# Substitutions in an antibody Fv modelled against a HicA family toxin

Target, a type II toxin-antitoxin system HicA family toxin from an unclassified Bifidobacterium: MVQRKLLIKQIRKEAKTKGVKFYHRRQGGNHEIYYLNNRMIPIPRHKEIAKHQAEMIMKEVASALERKDTQ

Starting Fv: VH: QVQLQESGPGLVKPSQTLSLTCSFSGFSFDNILIAIGWIRQPSGKGLEWLAYIDAEDKKNYNPSLKSRLTISKDTSKNQVSLKITSVTAADTAVYFCARSFLDKPDYWGQGTLVTVSS VL: DIQMTQSTSSLSASVGDRVTITCRASQRIGNELAWYQQKPGKAVKLLIYYASTLRSGVPSRFSGSGSGTDYTLTISSLQQEDFATYFCQQYYSTAWTFGQGTKLEIK

Predicted starting complex, target first:
Amino acid sequence: MVQRKLLIKQIRKEAKTKGVKFYHRRQGGNHEIYYLNNRMIPIPRHKEIAKHQAEMIMKEVASALERKDTQ
Amino acid sequence: QVQLQESGPGLVKPSQTLSLTCSFSGFSFDNILIAIGWIRQPSGKGLEWLAYIDAEDKKNYNPSLKSRLTISKDTSKNQVSLKITSVTAADTAVYFCARSFLDKPDYWGQGTLVTVSS
Amino acid sequence: DIQMTQSTSSLSASVGDRVTITCRASQRIGNELAWYQQKPGKAVKLLIYYASTLRSGVPSRFSGSGSGTDYTLTISSLQQEDFATYFCQQYYSTAWTFGQGTKLEIK
């Protein structure tokens, strides 16, 4: 299990290093939606996140931070 | 590119302290999802985990060896070190350092042989 | 601790063969199982994690399966470069443990 707050802290740090805004937008009240480079990053509301789920989130974050079509 | 390289003394006399250093590059050791650890392999035998340390200095040791092991990091040098006290011939092995991501080793060094010779 | 058992220590095969290597955990490990390839003098390579997820850059002839306590690594068509020793490893507990290894040799 990975602490949710630490996972968000890591994502925010990676976004800052790339100069990309990482921001929270709440819709409906039951889930937490974050945005990174116009990509939606849904993060579970649980205090602890399964390791495999954390890995999938970090893969999506890496993809969102990749510079390929901004030319 | 992620790279790890072990360095050690090659030969150590029984009862001495074995010191190993892992030098790494290609990633930042401030990612809380990463740890660096040590695994050893005696000749013709399986892999034995020794210890790992994370970016927040949390340490985990193999319980059967814990009293003899000390793991530490020097972030300014991109190094992780392992000390093993009171060595015997049973500590003769190839020693690997490895990076883990979400608790699984995903990059390994080539290993360094340490021989304990009486 | 969690014991990992690879019942076959050595296996002979030819290029083109399908090879299956098994691994048993002493308890359920929630698919937190990895497979590694080791060649003498080389860095160990992670092939598969979470029992069946292929690491990026690993050839598609490698696959993993299983759940609970019983896991397998399959090489669908053996290549010359696949002759090596293969280890399973659990990362369910904070104390990593490895199988004893299965050496894959040329027949």

All structures and binding outcomes here were predicted by computation, and none came from an assay. Binder residues carry H: (heavy) or L: (light) and target residues no prefix, with each chain numbered sequentially rather than by an antibody scheme.

The starting Fv lay across two helical stretches of the target. CDR-H1 met L6, Q10 and K13 and reached M58, while CDR-H3 and the light chain covered the region from K51 to K59. Each trial was built on and compared with the best design so far, termed the template.

## Trial 1

H:F101->Y/L:R55->Q added a hydroxyl to a CDR-H3 ring resting against E55 and M58, and neutralized a CDR-L2 residue with no stable target contact. Against the target, the variant was predicted to perform worse than the template. It could not be placed reliably, leaving the role of each substitution unresolved.

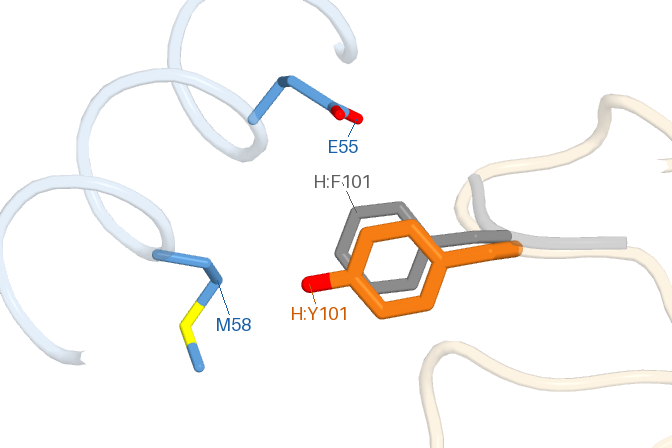
H:F101->Y is shown near E55 and M58, with the old side chain gray, the new one orange and target residues blue. In every panel, a dashed line is a polar contact in that particular model; the description keeps to bonds found in a majority of the models.

## Trial 2

H:N31->Q/H:I32->M lengthened two CDR-H1 residues that touched Q10. H:I32 also contacted L6 and hydrogen-bonded to Q10 through its backbone. Owing to the pair, the modelled complex weakened. No dependable arrangement emerged, perhaps because longer, more flexible side chains fitted this helix less well.

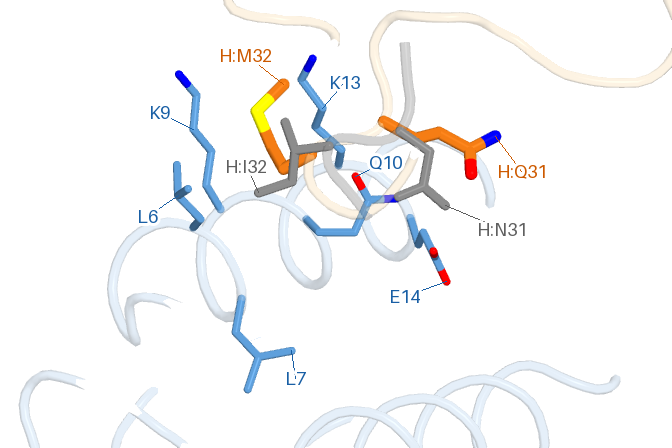
H:N31->Q/H:I32->M is shown beside L6, K9, Q10 and K13.

## Trial 3

H:L33->E/H:L102->V/L:Y50->G altered three loops. H:L33 lay against Q10 and M58, H:L102 against A54 and E55, and L:Y50 against H52. Once these substitutions were introduced, the predicted interaction weakened, and its geometry became uncertain. Each removed nonpolar surface, a plausible shared cost.

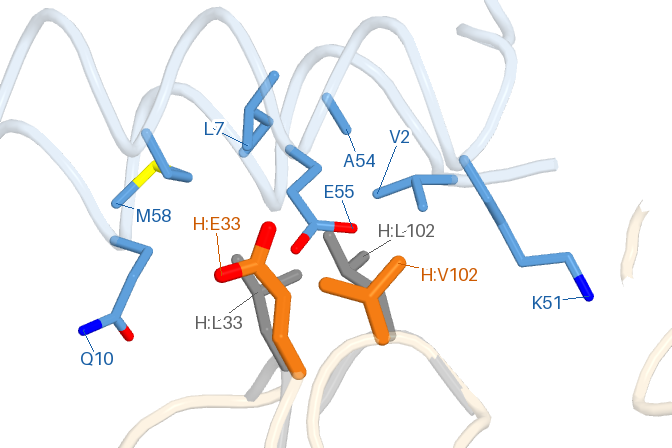
H:L33->E/H:L102->V is overlaid on the template's pose near Q10, A54, E55 and M58.

## Trial 4

H:D106->L/L:Y91->F replaced a CDR-H3 acid lacking persistent contacts and removed the hydroxyl from a CDR-L3 residue whose backbone bonded to K51. The variant was predicted to outperform the template and replaced it.

L:F91 kept the backbone bond. H:L106 and H:F101 now packed against the terminal Q71, while H:R99 and H:Y107 hydrogen-bonded to the backbones of T70 and Q71, respectively. Engaging this tail may have helped, although neither substitution was tested alone.

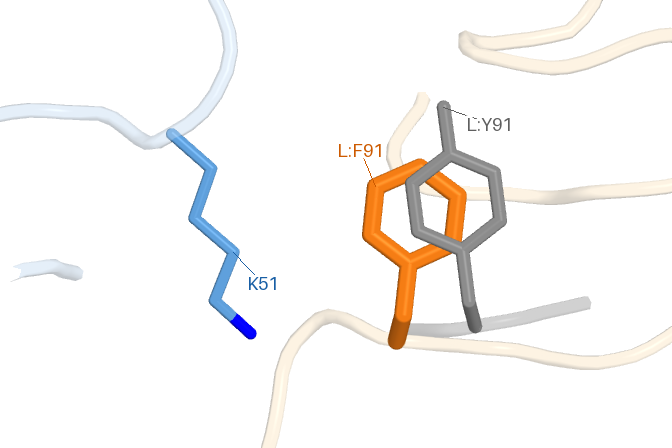
L:Y91->F is shown beside K51.

## Trial 5

H:F101->Y was tried alone, at a ring now contacting E55, M58 and Q71. Owing to this substitution, the computed complex strengthened, and the tyrosine was carried forward.

H:Y101 retained only the Q71 packing, and H:Y107 lost its bond to Q71, so the contacts did not explain the gain. The contrast with trial 1 could reflect either the retention of L:R55 or the newly engaged tail.

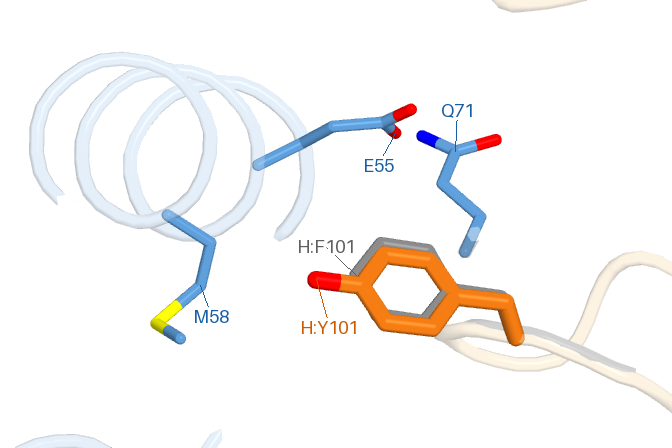
H:F101->Y is shown with E55, M58 and Q71.

## Trial 6

H:D30->T/L:E32->D neutralized a CDR-H1 residue whose backbone bonded to K13, and shortened a CDR-L1 acid that touched and salt-bridged K51. Once both were introduced, the predicted interaction strengthened, and the variant became the template.

H:T30 preserved the backbone bond, which needs no particular side chain. L:D32 still touched K51 but formed no salt bridge. These contacts offered no clear reason for the improvement.

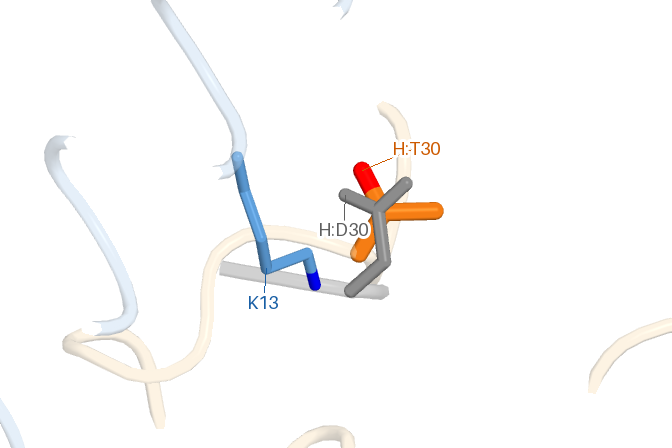
H:D30->T is shown next to K13.

## Trial 7

H:K104->R exchanged the amine of a CDR-H3 lysine, salt-bridged to E55, for a broader guanidinium group. Against the target, the variant was predicted to perform far worse than the template.

The salt bridge survived, but H:L102 lost contact with V2 and A54, and H:R99 lost a bond to the Q71 backbone. In these surroundings, the bulkier arginine may have displaced the loop.

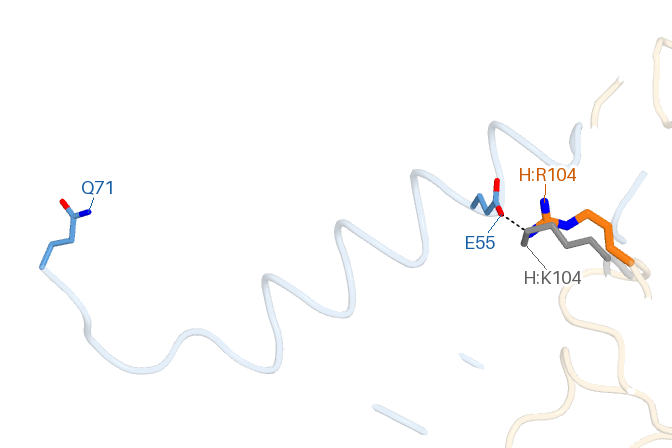
H:K104->R is shown with E55 and Q71.

## Trial 8

H:I32->E/H:Y101->Q put an acid where isoleucine had rested against L6, K9 and Q10, and removed the ring touching Q71. Owing to the pair, the modelled complex weakened sharply, with no well-defined binding mode. Charge beside the nonpolar L6, loss of aromatic packing, or both could have been responsible.

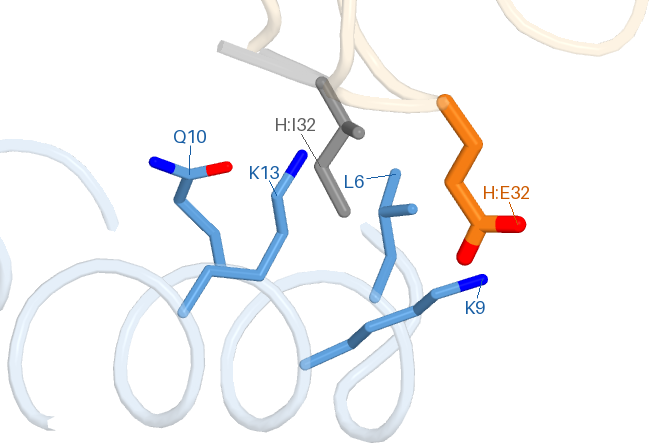
H:I32->E is overlaid on the template's pose beside L6, K9, Q10 and K13.

## Trial 9

H:D103->G/H:L106->D removed a CDR-H3 side chain that touched and salt-bridged K51, and restored aspartate where leucine met Q71. Once these were introduced, the predicted interaction persisted at about the same strength, and the template was kept.

H:G103 only grazed K51 and H:D106 made no lasting contact. H:R99 and H:Y101 released Q71 and H:L102 left V2, while H:Y101 gained packing against E55. That gain may have compensated, or the lost contacts may have contributed little.

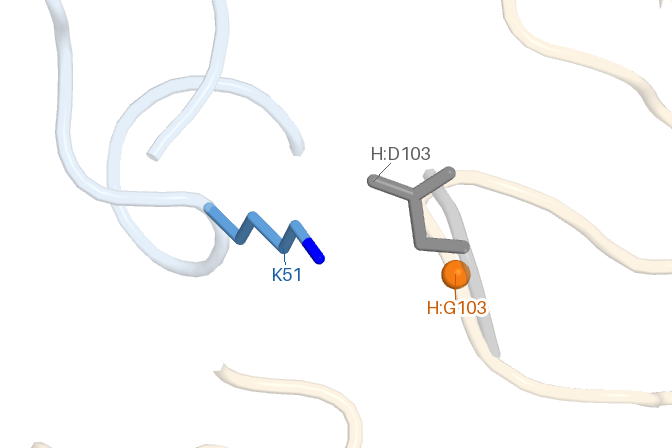
H:D103->G is shown beside K51.

## Trial 10

H:K104->R/L:Y49->E/L:A95->V changed the lysine paired with E55, a framework tyrosine that brushed E55 and Q71, and a CDR-L3 alanine with no regular contact. The variant was predicted to perform better than the template, and all three substitutions were carried forward.

H:R104 kept the salt bridge, L:E49 sat near the like-charged E55, and L:V95 remained unengaged. H:Y101 gained packing against E55, H:L102 traded A54 for K51, and H:D103 and L:F91 stopped packing against K51. Since arginine alone had been harmful, one or both light-chain substitutions apparently accommodated or outweighed it. The contacts did not reveal how.

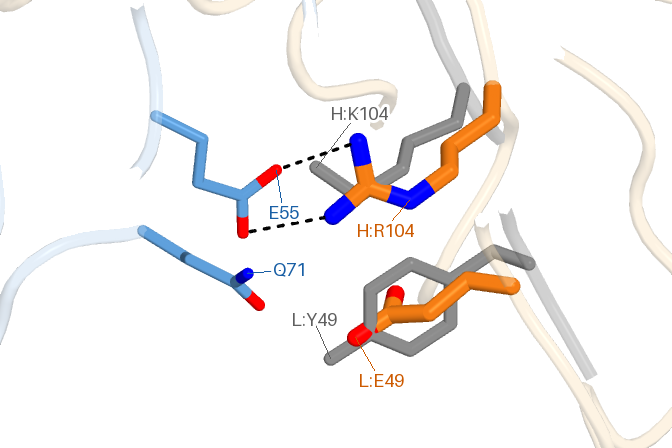
H:K104->R/L:Y49->E is shown near E55 and Q71.

## Trial 11

L:T53->Y enlarged a CDR-L2 residue that had no consistent target contact. Owing to this substitution, the computed complex weakened. The tyrosine found no steady partner on the target either, and H:L102 lost contact with V2, suggesting an indirect effect of the added bulk.

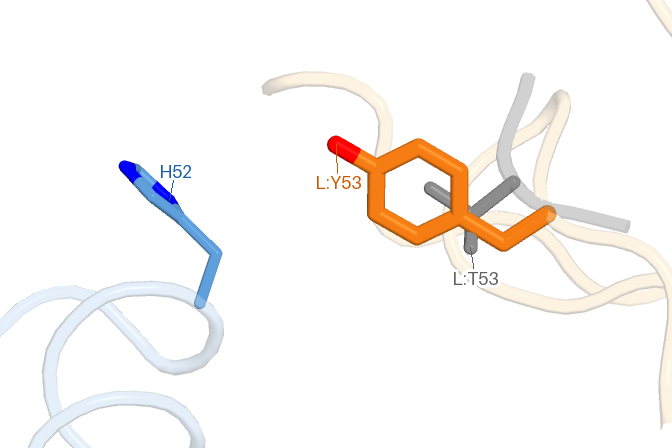
L:T53->Y is shown with H52.

## Trial 12

H:Y101->L/L:Y50->D/L:R55->E replaced three interface residues. H:Y101 touched E55 and Q71 and bonded to the T70 backbone. L:Y50 lay against K51, H52 and E55, hydrogen-bonding to E55 and the K51 backbone, while L:R55 bonded to Q71.

Once these substitutions were introduced, the predicted interaction weakened greatly, and no trustworthy placement remained. Losing two rings and their hydrogen bonds, while adding negative charge near E55, probably contributed.

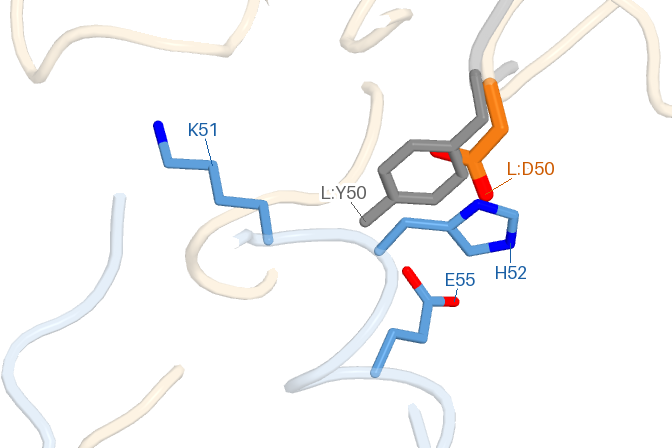
L:Y50->D is overlaid on the template's pose near K51, H52 and E55.

## Trial 13

H:T30->K/H:D57->G/H:Y101->S changed the residue whose backbone bonded to K13, a CDR-H2 acid without stable contacts, and the tyrosine spanning E55, T70 and Q71. The variant was predicted to perform far worse than the template, and its position on the target was uncertain. Serine could not have filled the ring's space, and lysine may have repelled K13, but the effects were not separated.

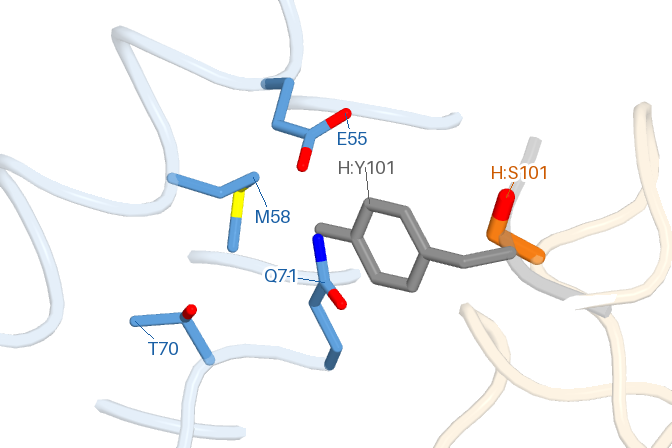
H:Y101->S is overlaid on the template's pose with E55, M58, T70 and Q71.

## Trial 14

L:Y50->E/L:F91->Y replaced the ring contacting K51, H52 and E55, and restored tyrosine at a position bonded through its backbone to K51. Owing to the pair, the modelled complex weakened severely and had no reliable geometry. Because the starting interface had accommodated L:Y91, exchanging a ring for an acid beside E55 seemed the likelier cause, though it was not isolated.

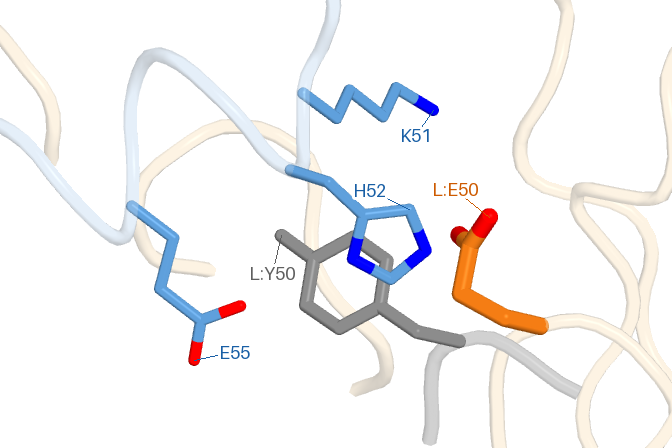
L:Y50->E is shown beside K51, H52 and E55.

## Trial 15

H:I34->L/H:L106->R/L:S93->I changed two residues packed against Q71 and a CDR-L3 serine that scarcely reached K51. Once they were introduced, the predicted interaction remained about as strong, and the template was retained.

H:L34 and H:R106 still touched Q71, and the arginine added a bond to its backbone and a salt bridge to E55. L:I93 stayed marginal. Packing against K51 passed from H:L102 to L:F91, and the backbone bond of L:Y92 moved from K51 to M1. The cost of stripping water from charged groups may have offset the new polar contacts.

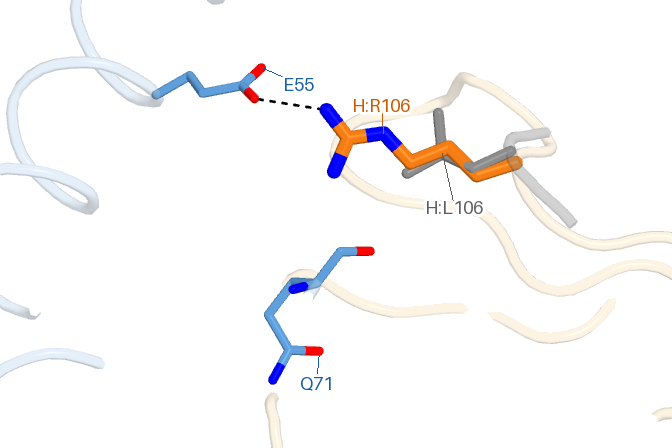
H:L106->R is shown with E55 and Q71.

## Trial 16

H:I32->T/H:L102->I placed a smaller, polar residue at the contact with L6, K9 and Q10, and moved the branch point of a side chain touching V2, K51 and E55. The variant was predicted to perform far worse than the template and could not be positioned with confidence. One or both sites probably depended on a closely fitting hydrophobic shape.

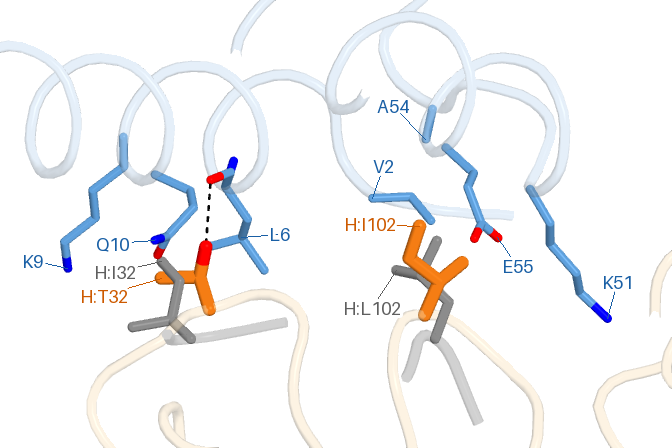
H:I32->T/H:L102->I is shown among V2, L6, K9, Q10, K51 and E55.

## Final design

The best design came from trial 10 and was predicted to bind far better than the starting Fv. It carried H:D30->T/H:F101->Y/H:K104->R/H:D106->L/L:E32->D/L:Y49->E/L:Y91->F/L:A95->V.

Final sequence: VH: QVQLQESGPGLVKPSQTLSLTCSFSGFSFTNILIAIGWIRQPSGKGLEWLAYIDAEDKKNYNPSLKSRLTISKDTSKNQVSLKITSVTAADTAVYFCARSYLDRPLYWGQGTLVTVSS VL: DIQMTQSTSSLSASVGDRVTITCRASQRIGNDLAWYQQKPGKAVKLLIEYASTLRSGVPSRFSGSGSGTDYTLTISSLQQEDFATYFCQQFYSTVWTFGQGTKLEIK

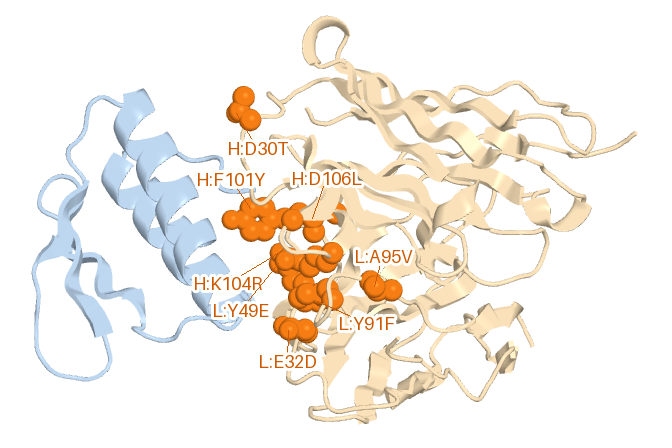
The final complex is shown with the target pale blue, the binder pale orange and side chains differing from the start as orange spheres.

## What the target wants from a binder

The predictions favored branched hydrophobic residues against the helices: H:I32 and H:L33 at L6, Q10 and M58, and H:L102 at K51, E55 and nearby V2. They also favored tyrosines that combined packing with hydrogen bonding, with L:Y50 across K51, H52 and E55, and H:Y101 between E55 and the T70–Q71 tail. Every variant replacing one of these five residues fared worse, although always alongside other substitutions.

Opposite charges met K9, K51 and E55 through H:E56, H:D103 and H:R104, but adding a salt bridge did not ensure better predicted binding, and losing one did not always harm it. H:103 and H:106 appeared comparatively tolerant, whereas arginine at H:104 was favored only with accompanying light-chain substitutions. The predictions argued against polar or reshaped side chains at the hydrophobic contacts, loss of the H:101 ring, acids at L:50 and a bulky ring at L:53.